The antibody fragment in this story covers a mixed surface on a bacterial quercetin 2,3-dioxygenase C-terminal cupin domain-containing protein. Its light chain lies over a largely hydrophobic patch formed by the target's N-terminal stretch and a short helix, while its heavy chain reaches across strands and loops rich in charged side chains.

Target sequence: MSNAVVINLREVREIDARVFLSGPLGRIRLPQFEPGQQETLIAEDQEHTLFIVRGNGTAVTGSTTVPLRAGVALTLPLGSSVTVEAGDEGLELFIASLTTPQTAGAAR

Starting heavy and light variable domains: VH: EVTLKESGPALVKPTQTLTLTCTFSGFSASTDDMQVGWIRQPPGKALEWLANIYYDNDKKYNPSLKNRLTISKDTSKNQVVLTMTNMDPVDTATYYCARRRYNQLAVWGQGTMVTVSS VL: DIQMTQSPSSLSASVGDRVTITCLASEDIQVFLAWYQQKPGKAPKLLIYAASRLYSGVPSRFSGSGSGTDYTLTISSLQPEDFATYYCQQQYSLPLTFGGGTKVEIK

The predicted pose of the binder on its target:
Amino acid sequence: MSNAVVINLREVREIDARVFLSGPLGRIRLPQFEPGQQETLIAEDQEHTLFIVRGNGTAVTGSTTVPLRAGVALTLPLGSSVTVEAGDEGLELFIASLTTPQTAGAAR
Amino acid sequence: EVTLKESGPALVKPTQTLTLTCTFSGFSASTDDMQVGWIRQPPGKALEWLANIYYDNDKKYNPSLKNRLTISKDTSKNQVVLTMTNMDPVDTATYYCARRRYNQLAVWGQGTMVTVSS
Amino acid sequence: DIQMTQSPSSLSASVGDRVTITCLASEDIQVFLAWYQQKPGKAPKLLIYAASRLYSGVPSRFSGSGSGTDYTLTISSLQPEDFATYYCQQQYSLPLTFGGGTKVEIK
């Protein structure tokens, strides 16, 4: 009956949106970093969009360091990268990974 | 190729602490897709989920056992370790580690049988 | 906790039979359900995920269906290698829970 999918990412941590959707949206996840933890995201064959849900931290892209807090969004086009690091409050962020037109369906 | 293998003692006495190691290959403990879970199965009985660990070091435990379980990872060795305290004969089971992906337990280790008896 | 009730607990069938196994969830799990096959002395193998999606390498005689709380695994024409125990698992919320299993035996 209903086509909407409702799930708590804080519990299940990630889903593959391709199971439910036909567009370019693939993996969505909600990492929860403890203070001092970091991750480098690289947009090698998918682009990424990040949204800070809670906490604080920093993002380093190239030579630029940017503070992170709730409401901040970052976009990673192909070929870019960012290193995020959680501050004293930890860092919770939503990450969506998308197939680009160059990699979508054409060579499959 | 993804593979996982459980190791640990086959026999444990009541009240002792069980330590199990899951050694895996074909994915890294430091990648953004690492998720490993532990599941047990008493002889002739159903499967029971124990714990998960994720690449961001988040840990989830079965609440009925959370006071007895500790899960950790060693990224340099591609290992996940489960510790279970105060073992009892009812904890006799085959213990599996498995790679989780999108909440699926797609690849399982062969399992290791742990017997708890005097 | 979401309880998963499988039925039947066991069944006997002949090669070529259509086999149907039911899994009922105590709450709506929105198709976040997997099916596993387990043979004696072996680890479970994933058959179906997201209620209806066939895992890679699994024969097409296996199919899954359902939504909400009611889910079904169907084997359209039972083969000798299909005699095993089958488990469902909800993947919607923690703790992750399994059904009690359905043993499929030769008649």

Every complex described here is a model, and every outcome is a prediction rather than a measurement. Numbering runs sequentially along each chain. Antibody residues are marked heavy or light, and all others belong to the target. Each design mutates the best design so far, and only improvements are carried forward.

## Design 1: Heavy Lys60Gln, light Phe32Trp

Heavy Lys60 hydrogen-bonds to the backbone of Arg10, and light Phe32 nestles among Val5, Ile7, Ile15 and Phe20. Changing them to glutamine and tryptophan is predicted to be harmless, but no help. The glutamine bonds to the Glu11 backbone instead. The tryptophan keeps the same neighbors and bonds to the Val6 backbone, while light Tyr92 loses its own bond there. The trades may simply cancel.

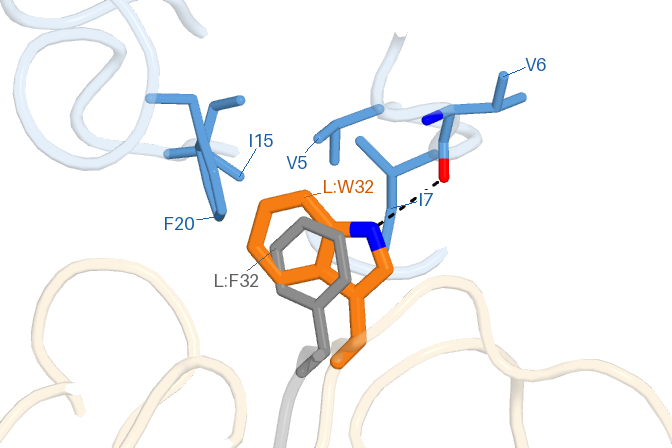
Light Phe32Trp beside Val5, Val6, Ile7, Ile15 and Phe20, with the old side chain gray, the new one orange and target residues blue. Each close-up shows one of several predicted models, with close polar atoms joined by dashes; the text follows the consensus of the predictions, so the two can differ.

## Design 2: Heavy Gln35Tyr, light Phe32Gly

Tyrosine replaces heavy Gln35, a hydrogen-bond partner of Glu14, and glycine removes the light Phe32 ring from its hydrophobic patch. Predicted binding is far weaker, and no reliable pose emerges. Stripping away that nonpolar packing is a plausible cause, though the bulky tyrosine could contribute.

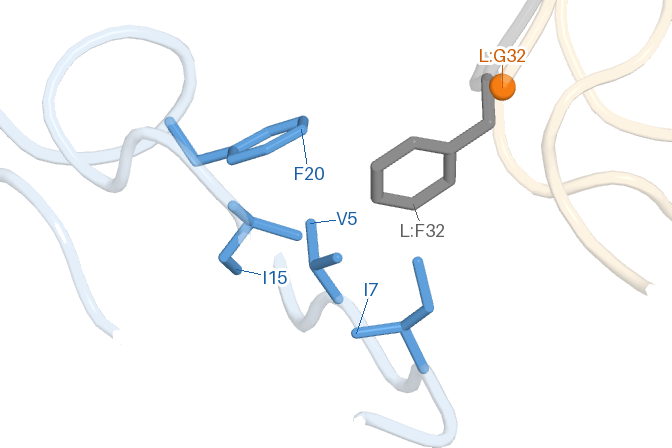
Light Phe32Gly, laid onto the earlier pose, with Val5, Ile7, Ile15 and Phe20.

## Design 3: Heavy Asp58Glu, light Arg53Tyr

Heavy Asp58 forms a salt bridge with Arg13, while light Arg53 rests on Val19 and bonds to its backbone. The switch to glutamate and tyrosine is disfavored by the calculation. Tyrosine preserves the Val19 contacts, but the longer acid touches Arg13 without forming the bridge. Either that altered fit or the loss of the light chain's arginine could be responsible.

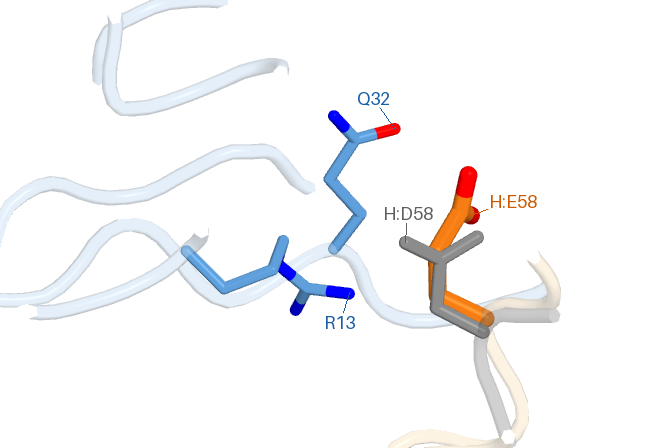
Heavy Asp58Glu near the target's Arg13 and Gln32.

## Design 4: Heavy Gln104Leu, light Leu96Ala

These mutations fall in the third binding loop (CDR3) of each chain, at residues with no lasting target contact. Predicted binding is about the same. Neither replacement engages the target, which probably explains the indifference.

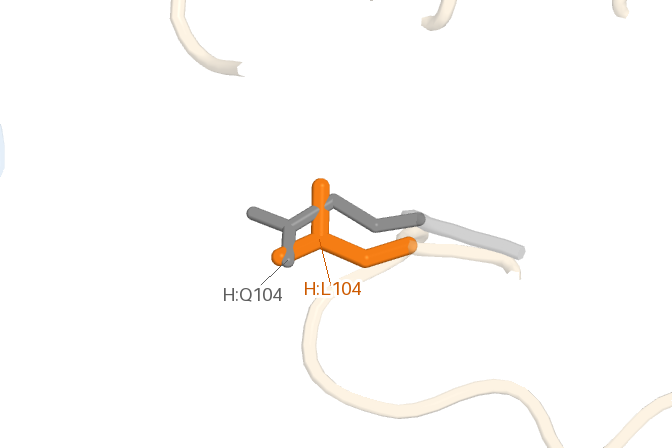
Heavy Gln104Leu, with no target residue close enough to show.

## Design 5: Heavy Asn57Asp, light Arg53Tyr

Heavy Asn57, which brushes Glu34 and Gln37, becomes an acid, and light Arg53 on Val19 again becomes tyrosine. The result is expected to be a weaker binder. Its pose is too uncertain for contacts to explain why. The tyrosine shared with design 3 is suspect, but so is a new negative charge near Glu34.

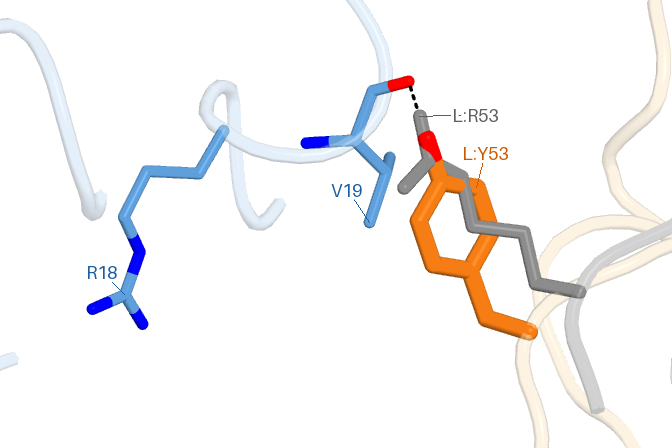
Light Arg53Tyr beside Arg18 and Val19.

## Design 6: Heavy Gln35Arg, heavy Arg101Glu

Both positions lie near Glu14: heavy Gln35 bonds to it and heavy Arg101 grazes it. Rearranging the charges here makes little difference to the prediction. The new arginine forms a salt bridge with Glu14, a gain perhaps offset by its closeness to positive Arg27 and the loss of heavy Tyr102's backbone bond to Glu14.

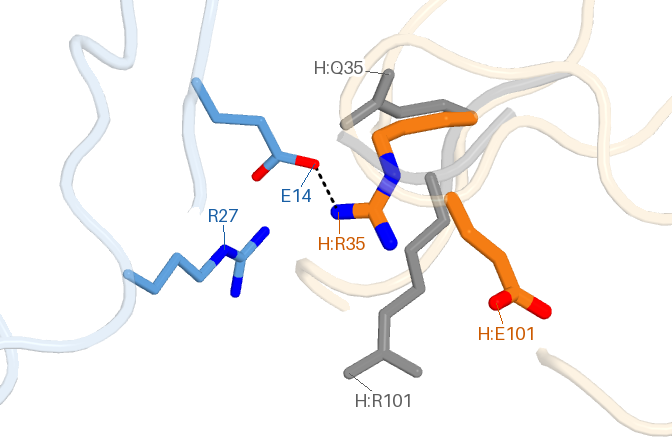
Heavy Gln35Arg and Arg101Glu with Glu14 and Arg27.

## Design 7: Heavy Lys60Leu, heavy Tyr102Phe

Leucine replaces the lysine that bonds to the Arg10 backbone. Heavy Tyr102, lying across Glu14, Ile15, Asp16 and Arg27, loses its hydroxyl. Predicted binding is stronger, making this the best design so far.

The pose shifts. Leucine settles against Arg13, and phenylalanine against Asp16, Arg18 and Arg27. Heavy Asp32 leaves Arg29 for Ile42 and the Glu44 backbone, and heavy Thr31 meets Glu44. A neutral, greasy side chain plausibly suits the hydrocarbon stem of Arg13 better than another positive charge, although the two mutations cannot be separated here.

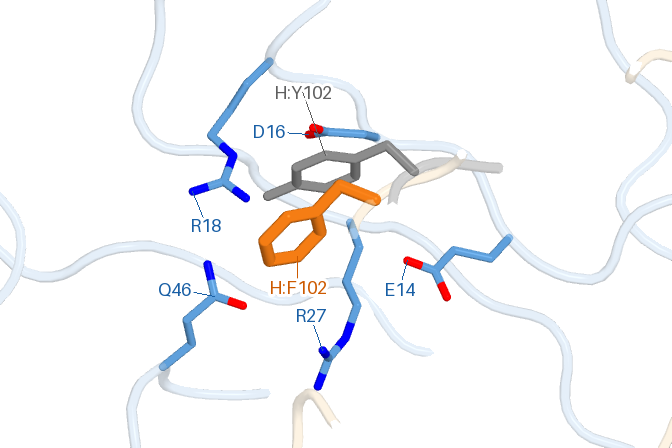
Heavy Tyr102Phe near Glu14, Asp16, Arg18 and Arg27, with the old binder laid onto the new pose.

## Design 8: Heavy Ser30Thr, heavy Asp32Ser

Heavy Ser30 only skims Ile42 and Glu44. Heavy Asp32 now fits against Ile42, Glu44 and His48, hydrogen-bonding to His48 and the backbone of Glu44 and Asp45. Substituting threonine and serine is predicted to be harmful. The new serine keeps a backbone bond to Arg27 and bonds to Asp45, but seems too short to maintain the wider network.

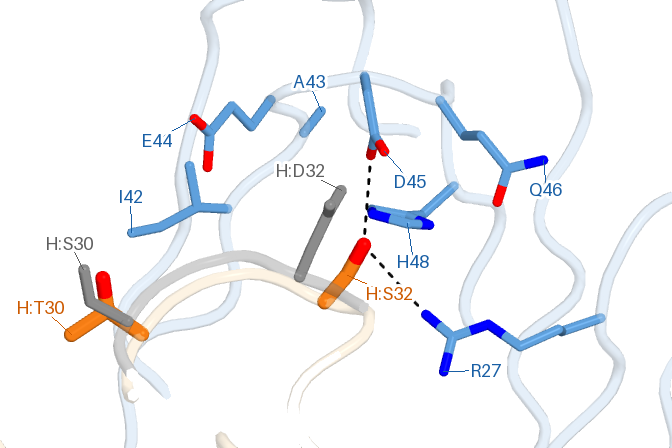
Heavy Asp32Ser and Ser30Thr with Arg27, Ile42, Glu44, Asp45 and His48.

## Design 9: Heavy Asp32Gly, heavy Phe102His

Glycine takes the same aspartate out of its network, and histidine replaces the ring touching Asp16, Arg18 and Arg27. The calculation disfavors the pair. Histidine hydrogen-bonds to Asp16 and Arg18, while glycine hardly reaches Arg27 or Glu44. The new bonds apparently fail to repay the packing lost at both sites.

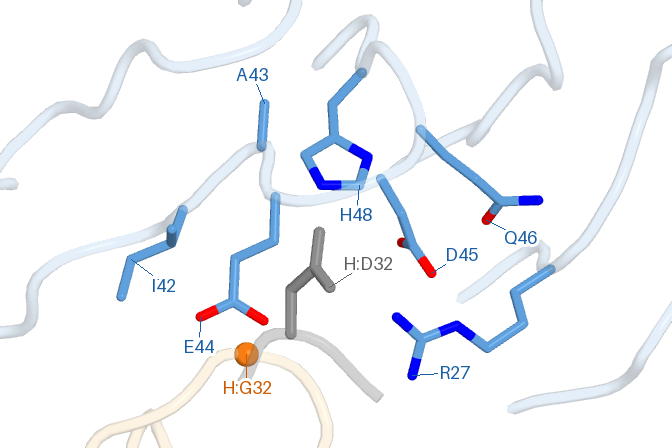
Heavy Asp32Gly facing Arg27, Ile42, Glu44, Asp45 and His48.

## Design 10: Heavy Asp32Glu, heavy Asp58Gly

The acid beside Glu44 and His48 grows by one carbon. Heavy Asp58, which pairs with Arg13, touches Pro31 and bonds to the target's Gln32 backbone, becomes glycine. Predicted binding weakens. The glutamate finds salt bridges with Arg27 and Arg29, but glycine makes only glancing contact with Arg13, so the emptied position may be the larger cost.

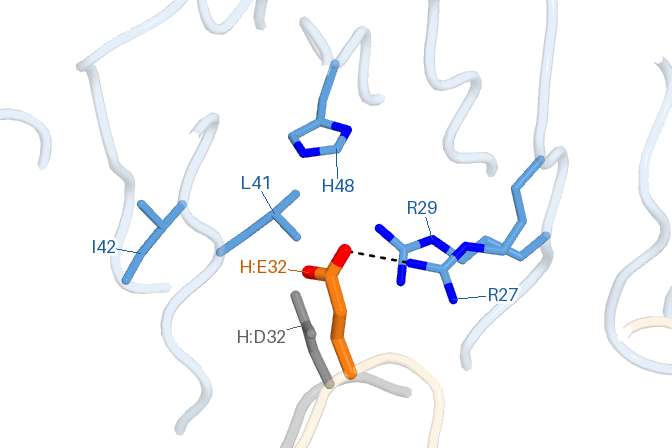
Heavy Asp32Glu with Arg27, Arg29, Ile42 and His48, the old binder laid onto the new pose.

## Design 11: Heavy Thr31Ser, light Leu96Phe

Heavy Thr31, resting on Glu44, loses a methyl group, and light Leu96, still without a steady partner, becomes aromatic. This design is favored by the calculation, and both mutations are carried forward.

The serine scarcely touches Glu44, but the phenylalanine reaches Val12, as heavy Leu60 now does too. Heavy Arg100 also gains a salt bridge with Glu14. A small hydrophobic cluster around Val12 is an appealing explanation, though the serine may share the credit.

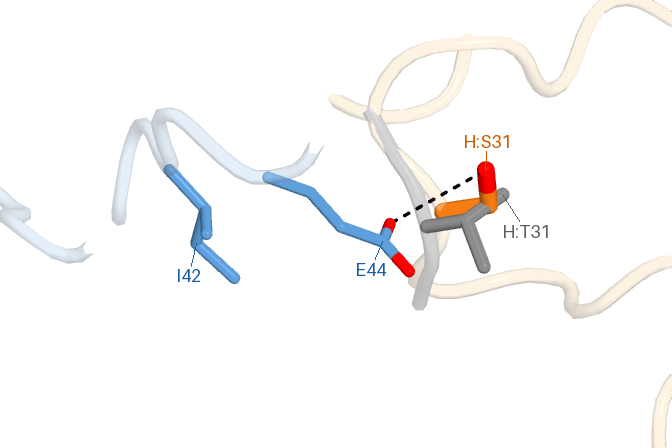
Heavy Thr31Ser beside Ile42 and Glu44.

## Design 12: Heavy Leu60Arg, heavy Phe102Tyr

Arginine replaces the leucine on Val12 and Arg13, while heavy Phe102, now just brushing Asp16 and Val19, reverts to tyrosine. The design is expected to bind more weakly. In a shifted pose, tyrosine regains its original packing. Arginine bonds to the Arg10 backbone but brings its charge close to Arg13, so repulsion and lost nonpolar contact are likely costs.

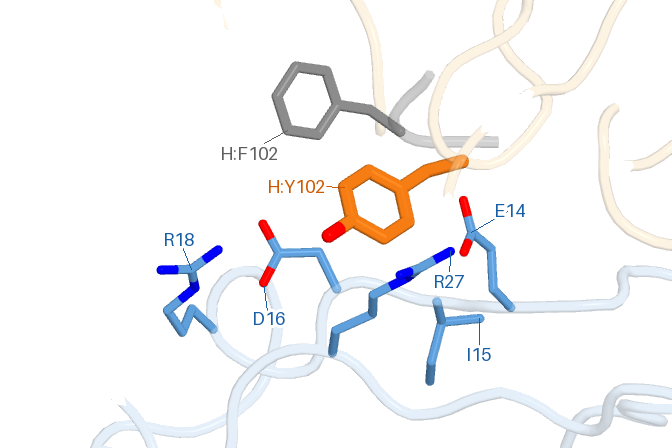
Heavy Phe102Tyr with Glu14, Ile15, Asp16, Arg18 and Arg27, the old binder laid onto the new pose.

## Design 13: Heavy Asn103Trp, light Gln30Met

Heavy Asn103 lies against Ile15 and Asp16 and bonds to the latter's backbone, while light Gln30 bonds to the Val6 backbone. Making both hydrophobic is predicted to be harmful. Tryptophan extends its packing to Val19 and Phe20, but methionine only skirts the N-terminal stretch. The backbone bonds disappear, as does heavy Arg100's salt bridge, and the added packing probably cannot compensate.

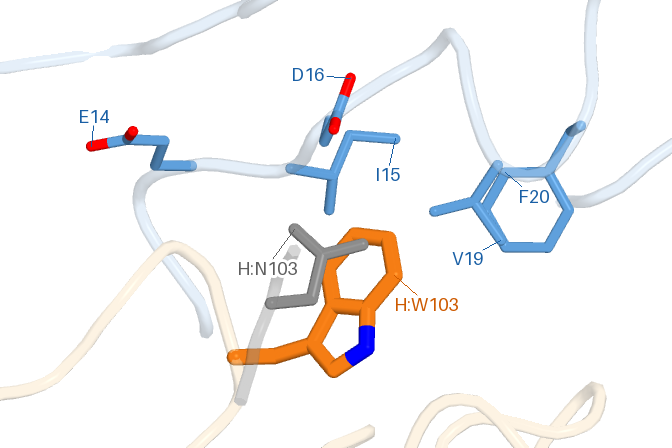
Heavy Asn103Trp among Glu14, Ile15, Asp16, Val19 and Phe20.

## Design 14: Heavy Tyr55Ala, heavy Asn57Tyr

Heavy Tyr55, which leans on Leu41, shrinks to alanine, and heavy Asn57, now hydrogen-bonded to Glu39, becomes tyrosine. Predicted binding is weaker. Alanine loses touch with the target, and the new ring meets Glu39 without bonding to it. Relocating the tyrosine seems to sacrifice a useful interaction at each site.

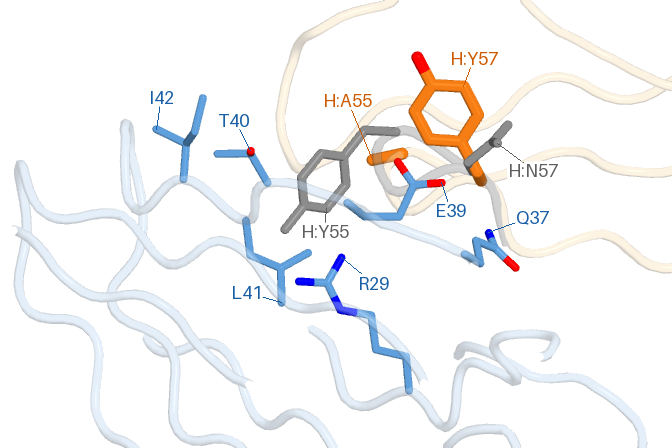
Heavy Asn57Tyr and Tyr55Ala near Arg29, Gln37, Glu39 and Leu41.

## Design 15: Heavy Asp32Glu, heavy Asp58Val

Glutamate again replaces the aspartate by Glu44 and His48, this time with valine replacing Arg13's salt-bridge partner. The calculation finds no clear difference. The pose shifts, glutamate pairs with Arg29, and valine sits against the target's Arg13 and Gln32. Set beside design 10, this suggests that packing at heavy position 58 can stand in for charge, although the two designs have different parents.

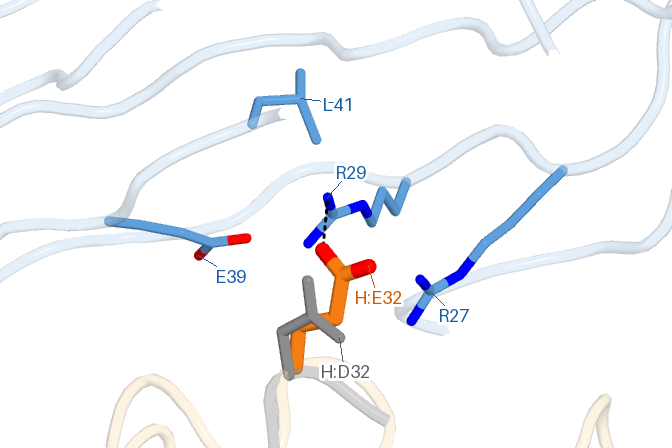
Heavy Asp32Glu with Arg27, Arg29, Glu39 and Leu41, the old binder laid onto the new pose.

## Design 16: Heavy Tyr54Phe, heavy Arg100Ala

Heavy Tyr54, resting on Glu14, loses its hydroxyl, and heavy Arg100, salt-bridged to the same glutamate, is cut back to alanine. The result is expected to be a stronger binder and becomes the best design so far.

Phenylalanine covers both Arg13 and Glu14, while alanine makes no lasting contact. Heavy Tyr55 regains Arg29, and heavy Phe102 settles on Glu14. Trimming these side chains may let the surrounding rings seat better, outweighing the salt bridge.

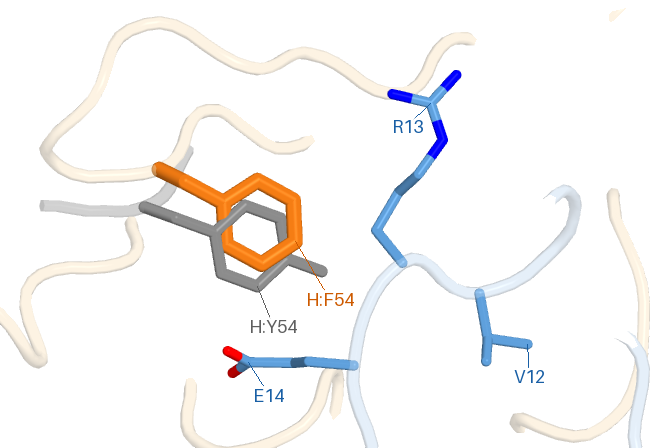
Heavy Tyr54Phe beside Val12, Arg13 and Glu14.

## Design 17: Heavy Gln35Ser, light Tyr55Gln

Heavy Gln35 now only grazes Glu14, and light Tyr55 has no steady partner. Replacing them with serine and glutamine is predicted to be harmless, with nothing gained. Neither new residue engages the target, consistent with both being peripheral. Heavy Tyr55 loses its Arg29 contacts at no evident cost.

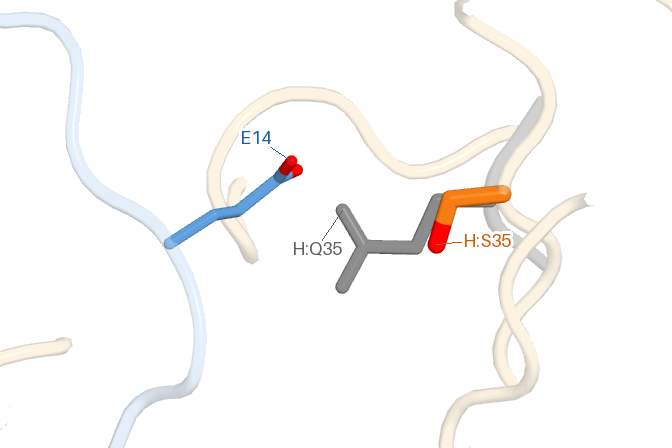
Heavy Gln35Ser near Glu14.

## Design 18: Heavy Phe102Tyr, light Gln30Asn

The hydroxyl returns to the ring spanning Glu14, Ile15, Asp16 and Arg27, and the amide bonded to the Val6 backbone is shortened. Predicted binding is essentially unchanged, so neither mutation is kept. Tyrosine retains the packing and adds a bond to Arg18, while asparagine still reaches Val6. Either ring appears acceptable, which points toward heavy position 60 as the likelier driver in designs 7 and 12.

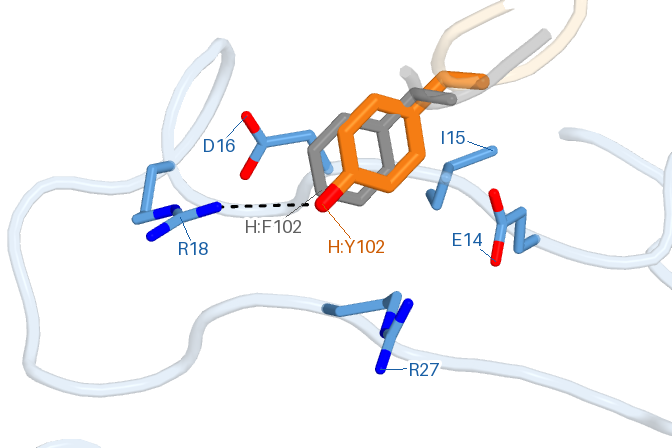
Heavy Phe102Tyr against Glu14, Ile15, Asp16, Arg18 and Arg27.

## The best design overall

Design 16 finishes on top, with predicted binding far stronger than at the start and a moderately confident modeled interface. It carries heavy Thr31Ser, Tyr54Phe, Lys60Leu, Arg100Ala and Tyr102Phe, plus light Leu96Phe.

Final sequence: VH: EVTLKESGPALVKPTQTLTLTCTFSGFSASSDDMQVGWIRQPPGKALEWLANIFYDNDKLYNPSLKNRLTISKDTSKNQVVLTMTNMDPVDTATYYCARARFNQLAVWGQGTMVTVSS VL: DIQMTQSPSSLSASVGDRVTITCLASEDIQVFLAWYQQKPGKAPKLLIYAASRLYSGVPSRFSGSGSGTDYTLTISSLQPEDFATYYCQQQYSLPFTFGGGTKVEIK

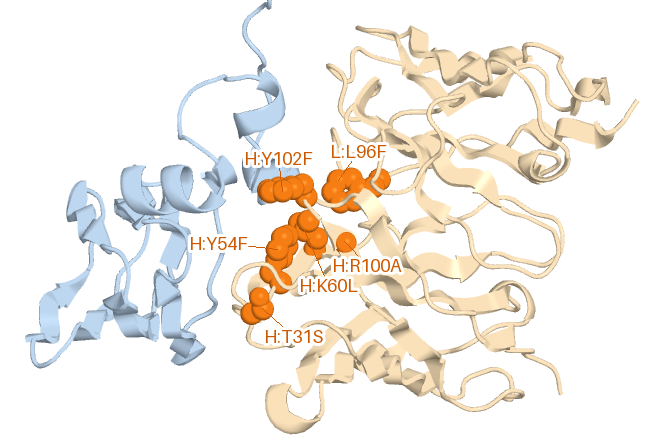
The final complex, with the target pale blue, the binder pale orange and side chains that differ from the start as orange spheres.

## What this target wants

Because the mutations come in pairs, preferences at single positions are inferences. The predictions favor nonpolar cover over Val12, Arg13 and Glu14, supplied by heavy Leu60, heavy Phe54 and light Phe96. They also favor aromatic rings at light position 32 (phenylalanine or tryptophan) on the hydrophobic patch, at heavy position 102 (phenylalanine or tyrosine) along Glu14 to Asp16, and at heavy position 55 near Leu41.

Around this packing, they favor polar side chains that can reach a partner: an acid at heavy position 32, amides at heavy positions 57 and 103 and light position 30, and arginine at light position 53. Heavy position 58 sits against Arg13, where aspartate or valine appears to serve.

The changes to avoid are glycine at contact positions, a positive charge at heavy position 60, and hydrophobic replacements that give up hydrogen bonds to the target's backbone. A salt bridge to Glu14 appears dispensable, and the predictions lean instead toward well-seated rings around it.